# Nanobody changes at the interface with a Pantoea DUF7480 protein

The target is a DUF7480 domain-containing protein from Pantoea.

Target sequence: MISTLLLSGCPGTRDRIPSTEKADVILQKNEVCVRVQPHDDEKLEAISIYPLSQSEGRTTRFFSPMVSVNATTCLPNNGFDYEDNIAYHYSVKLTSAKKQSAQQWPFSREFEVEFRVKKSDGKMQIETLVPQR

Starting nanobody, numbered sequentially along the chain: EVQLLESGGGEVQPGGSLRLSCAASGFTFSSYYMHWYRQAPGKQREWVSTIDDGGRTYYAESVKGRFTISRDNAKNTLYLQMSSLRAEDTAVYYCARSSHLFSDPDVWGQGTLVTVKP

Predicted complex (target, then binder):
């Protein structure tokens, strides 16, 4: 259970941090395929990927207009070039334009998944990283 | 009171240029991610560009190469330099701030109108 207390020590709407949920990651057609389930009118606004060893390697793509997504279709290819034997953090932001226009917070949700990529003989493999807790 | 105030909008011919400004007050400007959004009549608000607290920039594909976001932390001012303007760039442009790249913006300006007319 995530605490409902604000971590910044300043209650209210300052530092509007959306809730974080888990994304699904699979291998499809020898490529990383990340999938998320939208609610209501949510659409894809942003994807961010970085190696776990260093956040400075972050690649972020924003979508404008936002893109329709569903839980059975891979998120759009963002052009990220995965390296062999590297673990990545993959983040997805879905945003409700209806809630955003009404200034109804929260109007977005974040999804994330961590996984390691392995490449051998032209074939890619992925290993989802899951804490043992 | 935290405020964002856009200025610099106006009428321009296709292919023309405009520079938008957003004056920020009431917060530590240099610590926030700053954004431009726009909303054309009858359409949803859409993201245009972001500059993070370290100066890294991001652009929507529709504006990449034509728009440049920048910030002057000493003047608490965000800028959007727009060039090669097209009819589809006609919109009310909004300045916004957020605490993190994926955080919802929590403060918005009132907007400034850009009209690109032939």
């Amino acid at each position: 259970m995530i605490s409902t207390l604000l971590l910044s020590g300043c209650p209210g709407t300052r530092d509007r941090i959306p809730s974080t949920e888990k994304a699904d990651v699979i291998l499809q057609k020898n490529e990383v395929c990340v999938r998320v389930q939208p609610h209501d009118d949510e659409k894809l606004e942003a994807i961010s990927i970085y190696p776990l060893s260093q956040s400075e390697g972050r690649t972020t793509r924003f979508f404008s207009p936002m893109v329709s997504v569903n839980a059975t279709t891979c998120l759009p290819n963002n052009g990220f070039d995965y390296e062999d034997n590297i673990a990545y953090h993959y983040s997805v932001k879905l945003t409700s334009a209806k809630k955003q226009s009404a200034q109804q917070w929260p109007f977005s949700r974040e999804f994330e998944v961590e996984f390691r990529v392995k490449k051998s003989d032209g074939k890619m493999q992925i290993e989802t990283l899951v804490p043992q807790r | 009171e935290v405020q964002l105030l856009e200025s610099g909008g106006g009428e321009v011919q296709p292919g023309g240029s405009l520079r938008l400004s957003c004056a920020a007050s009431g917060f530590t400007f240099s610590s926030y991610y700053m954004h431009w959004y726009r909303q054309a009549p009858g359409k949803q608000r859409e993201w245009v560009s972001t500059i993070d607290d370290g100066g890294r920039t991001y652009y929507a594909e529709s504006v990449k190469g034509r728009f440049t976001i920048s910030r002057d932390n000493a003047k608490n001012t965000l800028y959007l330099q727009m060039s090669s303007l097209r009819a589809e760039d006609t919109a009310v442009y909004y300045c916004a701030r957020s605490s993190h790249l994926f955080s919802d913006p929590d403060v918005w300006g009132q907007g400034t109108l850009v009209t690109v007319k032939p």

All structures and binding outcomes described here are computed, and none is measured.

## CDR3 against the target's strands and adjoining loop

The first candidate, p.Asp104Glu, scores below the starting design, which remains the reference. In the binder's CDR3 loop, Asp104 rests against target Trp105 and Phe107 and hydrogen-bonds to Arg16, Phe107 and Ser108. Glutamate keeps the charge but leaves the binding mode uncertain, perhaps because its extra length disturbs this network.

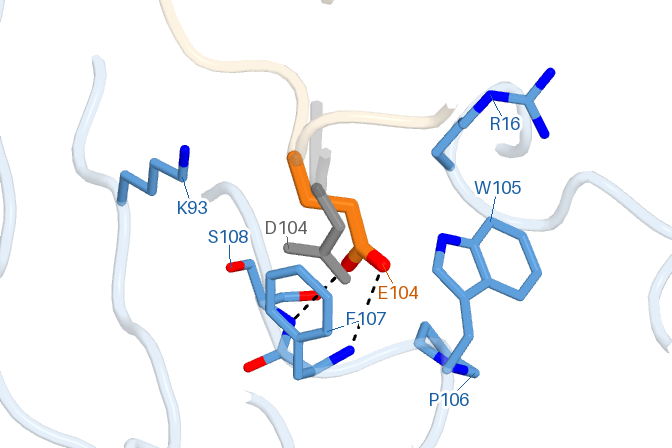
Binder change p.Asp104Glu, with the old side chain in gray, the new in orange, and target residues including Arg16, Phe107 and Ser108 in blue. Only one of the repeated predictions is pictured each time, with dashes for its possible hydrogen bonds; the text goes by what most predictions agree on, which may be fewer bonds.

With p.Phe102Ser, the modelled interaction gets much weaker. Binder Phe102 covers a strand patch formed by target Ala46, Ile47, Ser48, Ser91, Val92, Lys93 and Glu110. The serine variant cannot be placed reliably, probably because a small polar group leaves this surface uncovered.

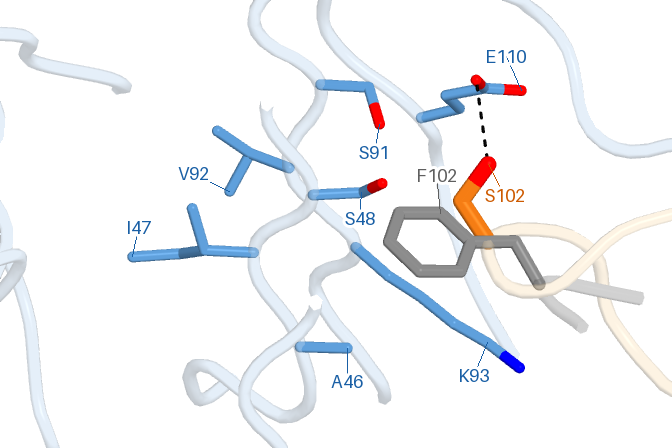
Change p.Phe102Ser beside target Ile47, Val92 and Lys93.

The pair p.Phe102Leu + p.Asp104Glu comes out ahead in the prediction and becomes the reference. Binder Leu102 covers most of the patch, giving up target Glu110 and a backbone hydrogen bond to Lys93. Binder Glu104 loses target Arg16, reaches Pro106 and retains the bonds to the Phe107 and Ser108 backbone. Framework Arg45 gains a backbone hydrogen bond to target Gln100. Since Glu104 alone is unfavorable, the smaller leucine may let CDR3 accommodate it.

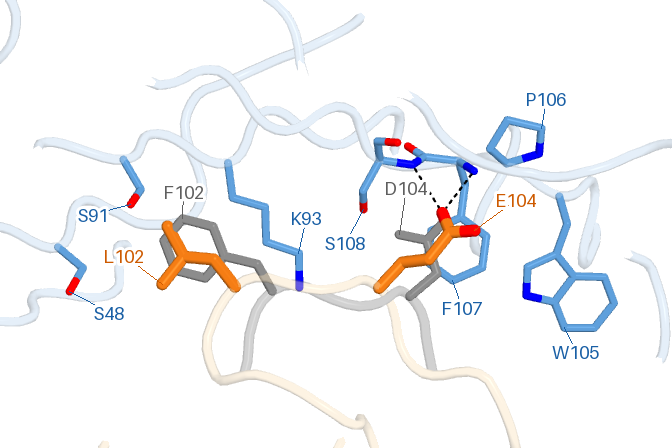
Changes p.Phe102Leu + p.Asp104Glu with target Lys93, Pro106, Phe107 and Ser108.

## CDR2 and the central CDR3 residues

By the model, p.Tyr58Phe + p.Leu101Arg is far less likely to bind. Binder Tyr58, in CDR2, and Leu101 both lie against target Thr60 and Phe62, and the variant has no dependable placement. A charge on this largely nonpolar surface could be costly, though its effect cannot be separated from the lost hydroxyl.

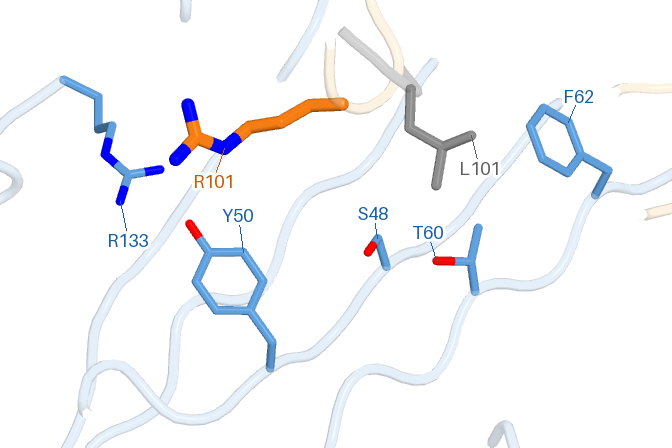
Change p.Leu101Arg laid onto the reference pose, near target Tyr50, Thr60 and Phe62.

The change p.Ser103Tyr is predicted to destabilize the complex. Binder Ser103 only grazes target Lys93 and Glu110, whereas tyrosine leans on Pro18 and Glu110. However, binder Arg45 loses its bond to target Gln100, suggesting that fitting the ring has a cost elsewhere.

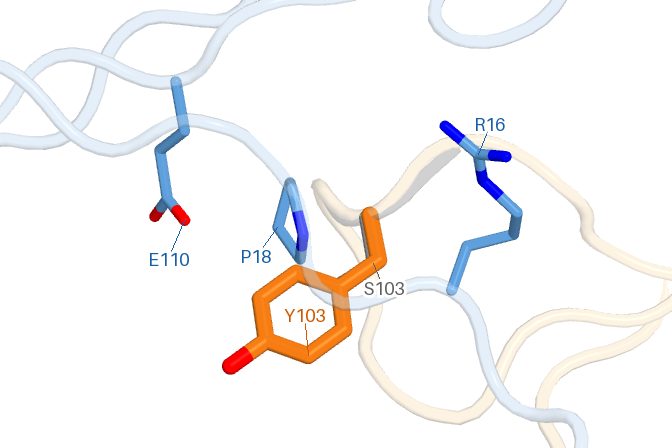
Change p.Ser103Tyr with target Arg16, Pro18 and Glu110.

With p.His100Arg, the modelled interaction gets stronger, and the change is carried forward. Binder His100 has no consistent partner, but the long, positive arginine forms a salt bridge with target Glu110 and a hydrogen bond to the Pro18 backbone. These links may steady the loop, since binder Leu102 now meets target Glu110 and binder Ser103 meets target Pro18.

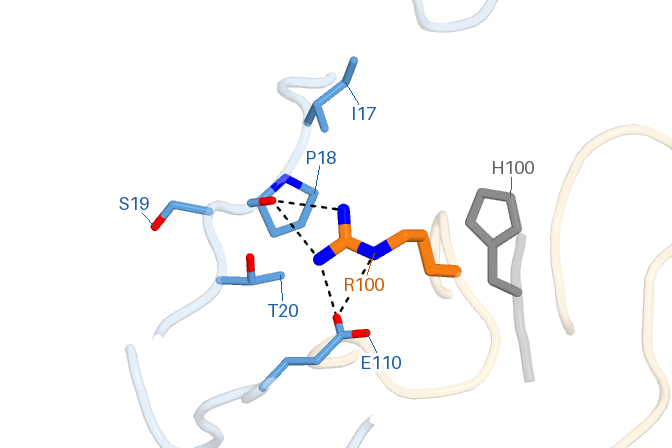
Change p.His100Arg beside target Pro18 and Glu110.

Candidate p.Tyr58Val + p.Glu104Tyr scores far below the reference. It removes both the ring lying on target Thr60 and Phe62 and the carboxylate bonded to the backbone of target Phe107 and Ser108. No reliable arrangement emerges, and either loss could be responsible.

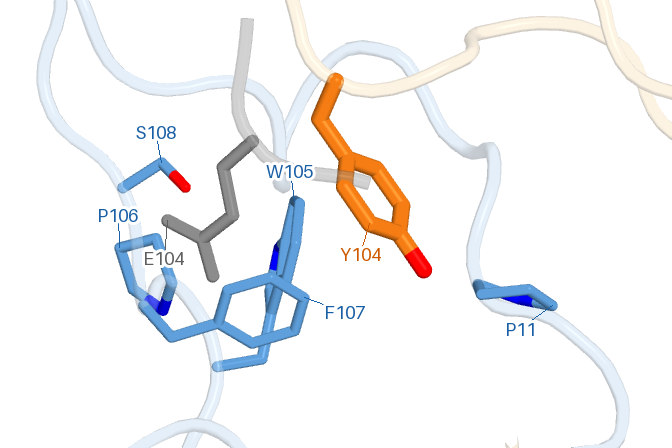
Change p.Glu104Tyr near target Trp105, Pro106, Phe107 and Ser108.

Combining p.Tyr58Ser + p.Pro105Ala leaves the binder far behind in the prediction. In the reference, binder Tyr58 covers target Thr60 and Phe62, and binder Pro105 touches target Phe107. Smaller residues plausibly bury less surface, but the variant's geometry is too uncertain to confirm this.

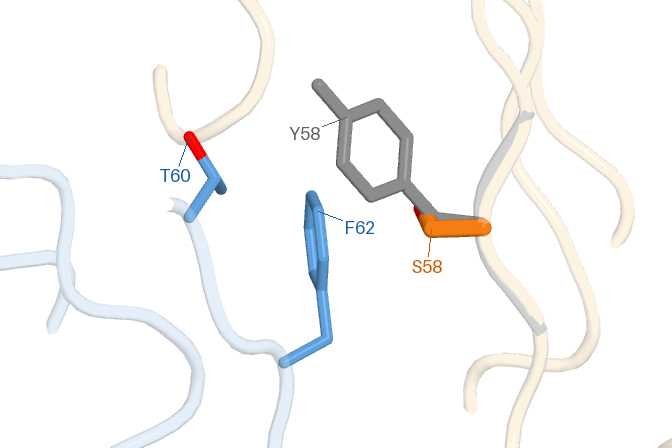
Change p.Tyr58Ser superimposed on the reference pose, with target Thr60 and Phe62.

The reversion p.Leu102Phe makes the modelled interaction much weaker. Binder Leu102 spans the whole strand patch, whereas the variant finds no convincing fit. Phenylalanine occupies this patch in the starting design, so it may be incompatible with binder Glu104, as the first candidate also suggests.

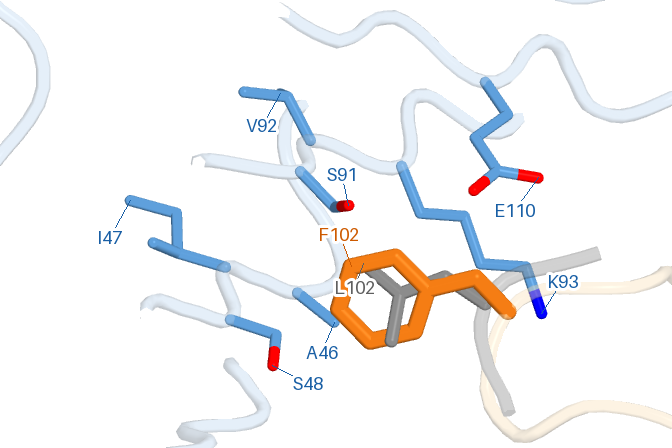
Change p.Leu102Phe among target Ile47, Val92, Lys93 and Glu110.

Together, p.Arg100Leu + p.Asp106Asn are predicted to destabilize the complex greatly. Binder Leu100 cannot make arginine's polar bonds and merely brushes target Glu110. Binder Asn106, replacing an aspartate without a steady partner, scarcely reaches target Asp15. The nanobody shifts, and its Leu102 and Ser103 lose the contacts gained with arginine. Losing that anchor is the likelier cause, although the changes are not separated.

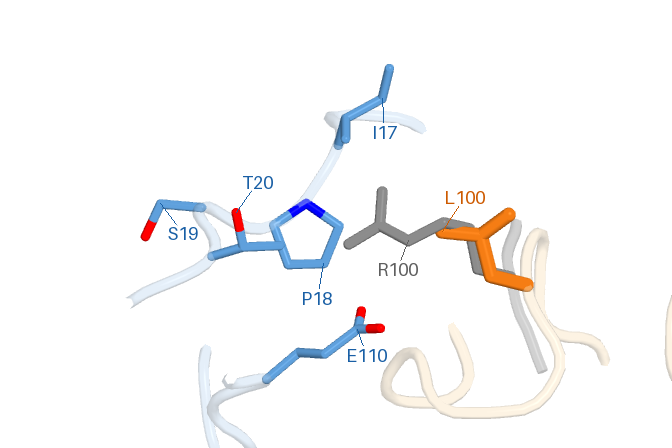
Change p.Arg100Leu near target Pro18 and Glu110.

Candidate p.Leu102Tyr + p.Glu104Leu is much less likely to bind, by the model. Tyrosine brings a larger, polar-tipped ring to the strand patch, while leucine's side chain cannot hydrogen-bond to target Phe107 and Ser108. Either could explain why the complex is poorly defined.

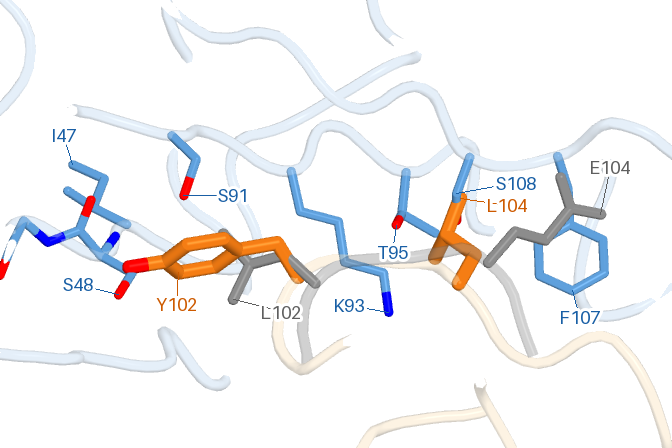
Changes p.Leu102Tyr + p.Glu104Leu laid onto the reference pose, with target Ile47, Lys93, Phe107 and Ser108.

## The flanks of CDR3 and the surface around target Phe62

With p.Pro105Glu + p.Asp106Glu, the modelled interaction gets much stronger, giving a new reference. Binder Glu105 trades proline's contact with target Phe107 for a salt bridge to Lys93 and a backbone hydrogen bond to target Trp105. These gains apparently outweigh the like charge of nearby target Glu45. Binder Glu106 only skims target Arg14, Arg16 and Trp105, so the contacts point toward Glu105, but neither change is tested alone.

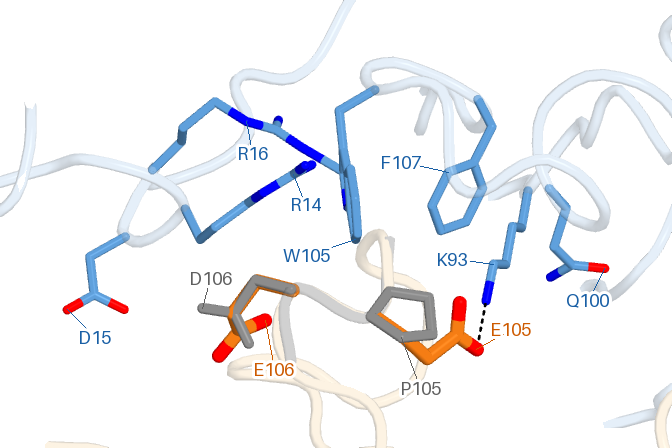
Changes p.Pro105Glu + p.Asp106Glu with target Arg14, Arg16, Lys93 and Trp105.

The double reversion p.Arg100His + p.Glu104Asp scores far below this reference. Histidine forfeits the bonds to target Pro18 and Glu110. The shorter aspartate still hydrogen-bonds to target Phe107 and Ser108 but no longer touches Pro18 or Pro106. Binder Tyr37, Thr50 and Leu102 also lose target Gln100, Phe62 and Ile47, respectively, suggesting a wider loosening.

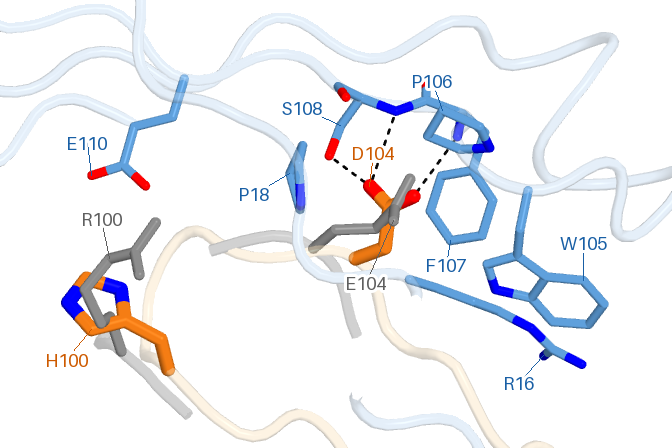
Changes p.Arg100His + p.Glu104Asp beside target Pro18, Phe107, Ser108 and Glu110.

The prediction puts p.Leu102Tyr + p.Glu104Trp far behind. Bulky aromatics replace the leucine on the strand patch and the carboxylate holding the backbone of target Phe107 and Ser108. Crowding and lost hydrogen bonds are plausible causes, but there is no trustworthy structure to check.

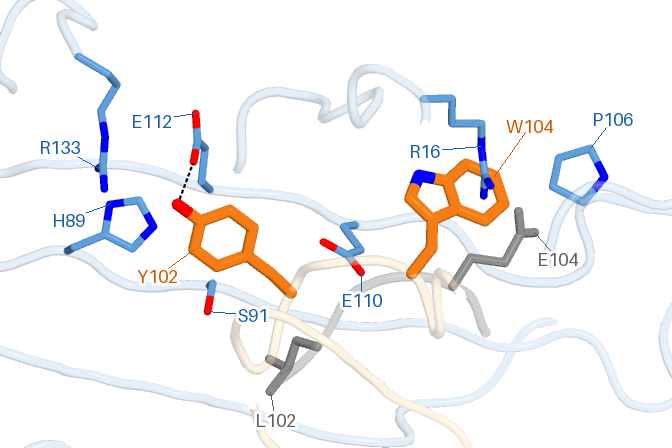
Changes p.Leu102Tyr + p.Glu104Trp with target Arg16, Ser91, Pro106 and Glu110.

Candidate p.Tyr58Gln scores about level with the reference and is not adopted. Binder Gln58 keeps target Phe62 but loses Thr60, and binder Leu101 slips off Phe62. The tyrosine ring thus appears dispensable here, which cautions against blaming position 58 alone for the earlier paired results.

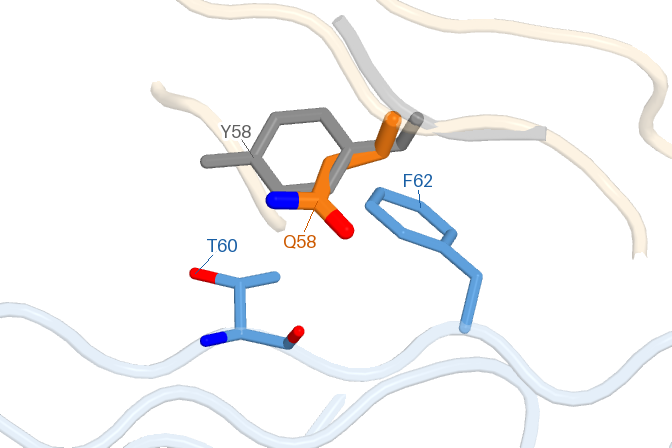
Change p.Tyr58Gln beside target Thr60 and Phe62.

The pair p.Thr50Met + p.Glu105Phe is predicted to destabilize the complex severely. Binder Thr50, in CDR2, touches target Phe62, where methionine may be too long, and phenylalanine cannot keep the salt bridge to target Lys93. The variant's placement is unresolved, as is each change's share.

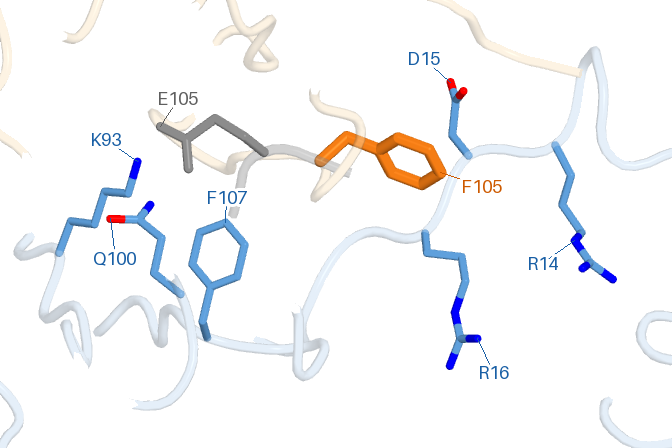
Change p.Glu105Phe near target Arg16, Lys93 and Phe107.

## The whole interface

The best design carries p.His100Arg + p.Phe102Leu + p.Asp104Glu + p.Pro105Glu + p.Asp106Glu. It comes out far ahead of the start in the prediction, with a confidently modelled interface.

Final sequence: EVQLLESGGGEVQPGGSLRLSCAASGFTFSSYYMHWYRQAPGKQREWVSTIDDGGRTYYAESVKGRFTISRDNAKNTLYLQMSSLRAEDTAVYYCARSSRLLSEEEVWGQGTLVTVKP

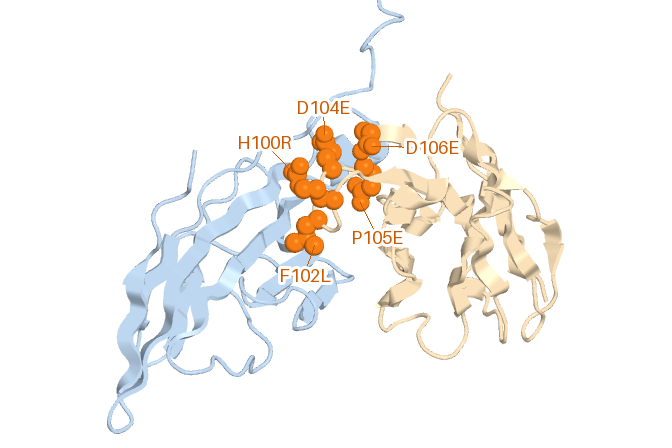
The final complex, with the target in pale blue, the binder in pale orange and side chains that differ from the start as orange spheres.

The predictions favor a CDR3 with a compact hydrophobic center and charged anchors on either side. Binder Leu102 covers the strand patch, Arg100 pairs with target Glu110, Glu104 holds the backbone of target Phe107 and Ser108, and Glu105, introduced alongside Glu106, pairs with target Lys93. Binder Trp47, Thr50, Tyr58 and Leu101 provide uncharged packing around target Phe62, with glutamine tolerated at 58.

On the binder, the predictions disfavor serine at 102, aromatics there when 104 is glutamate, and tyrosine at 103. Candidates that remove a charged anchor or place arginine at 101 also fall far behind, although each carries a second change.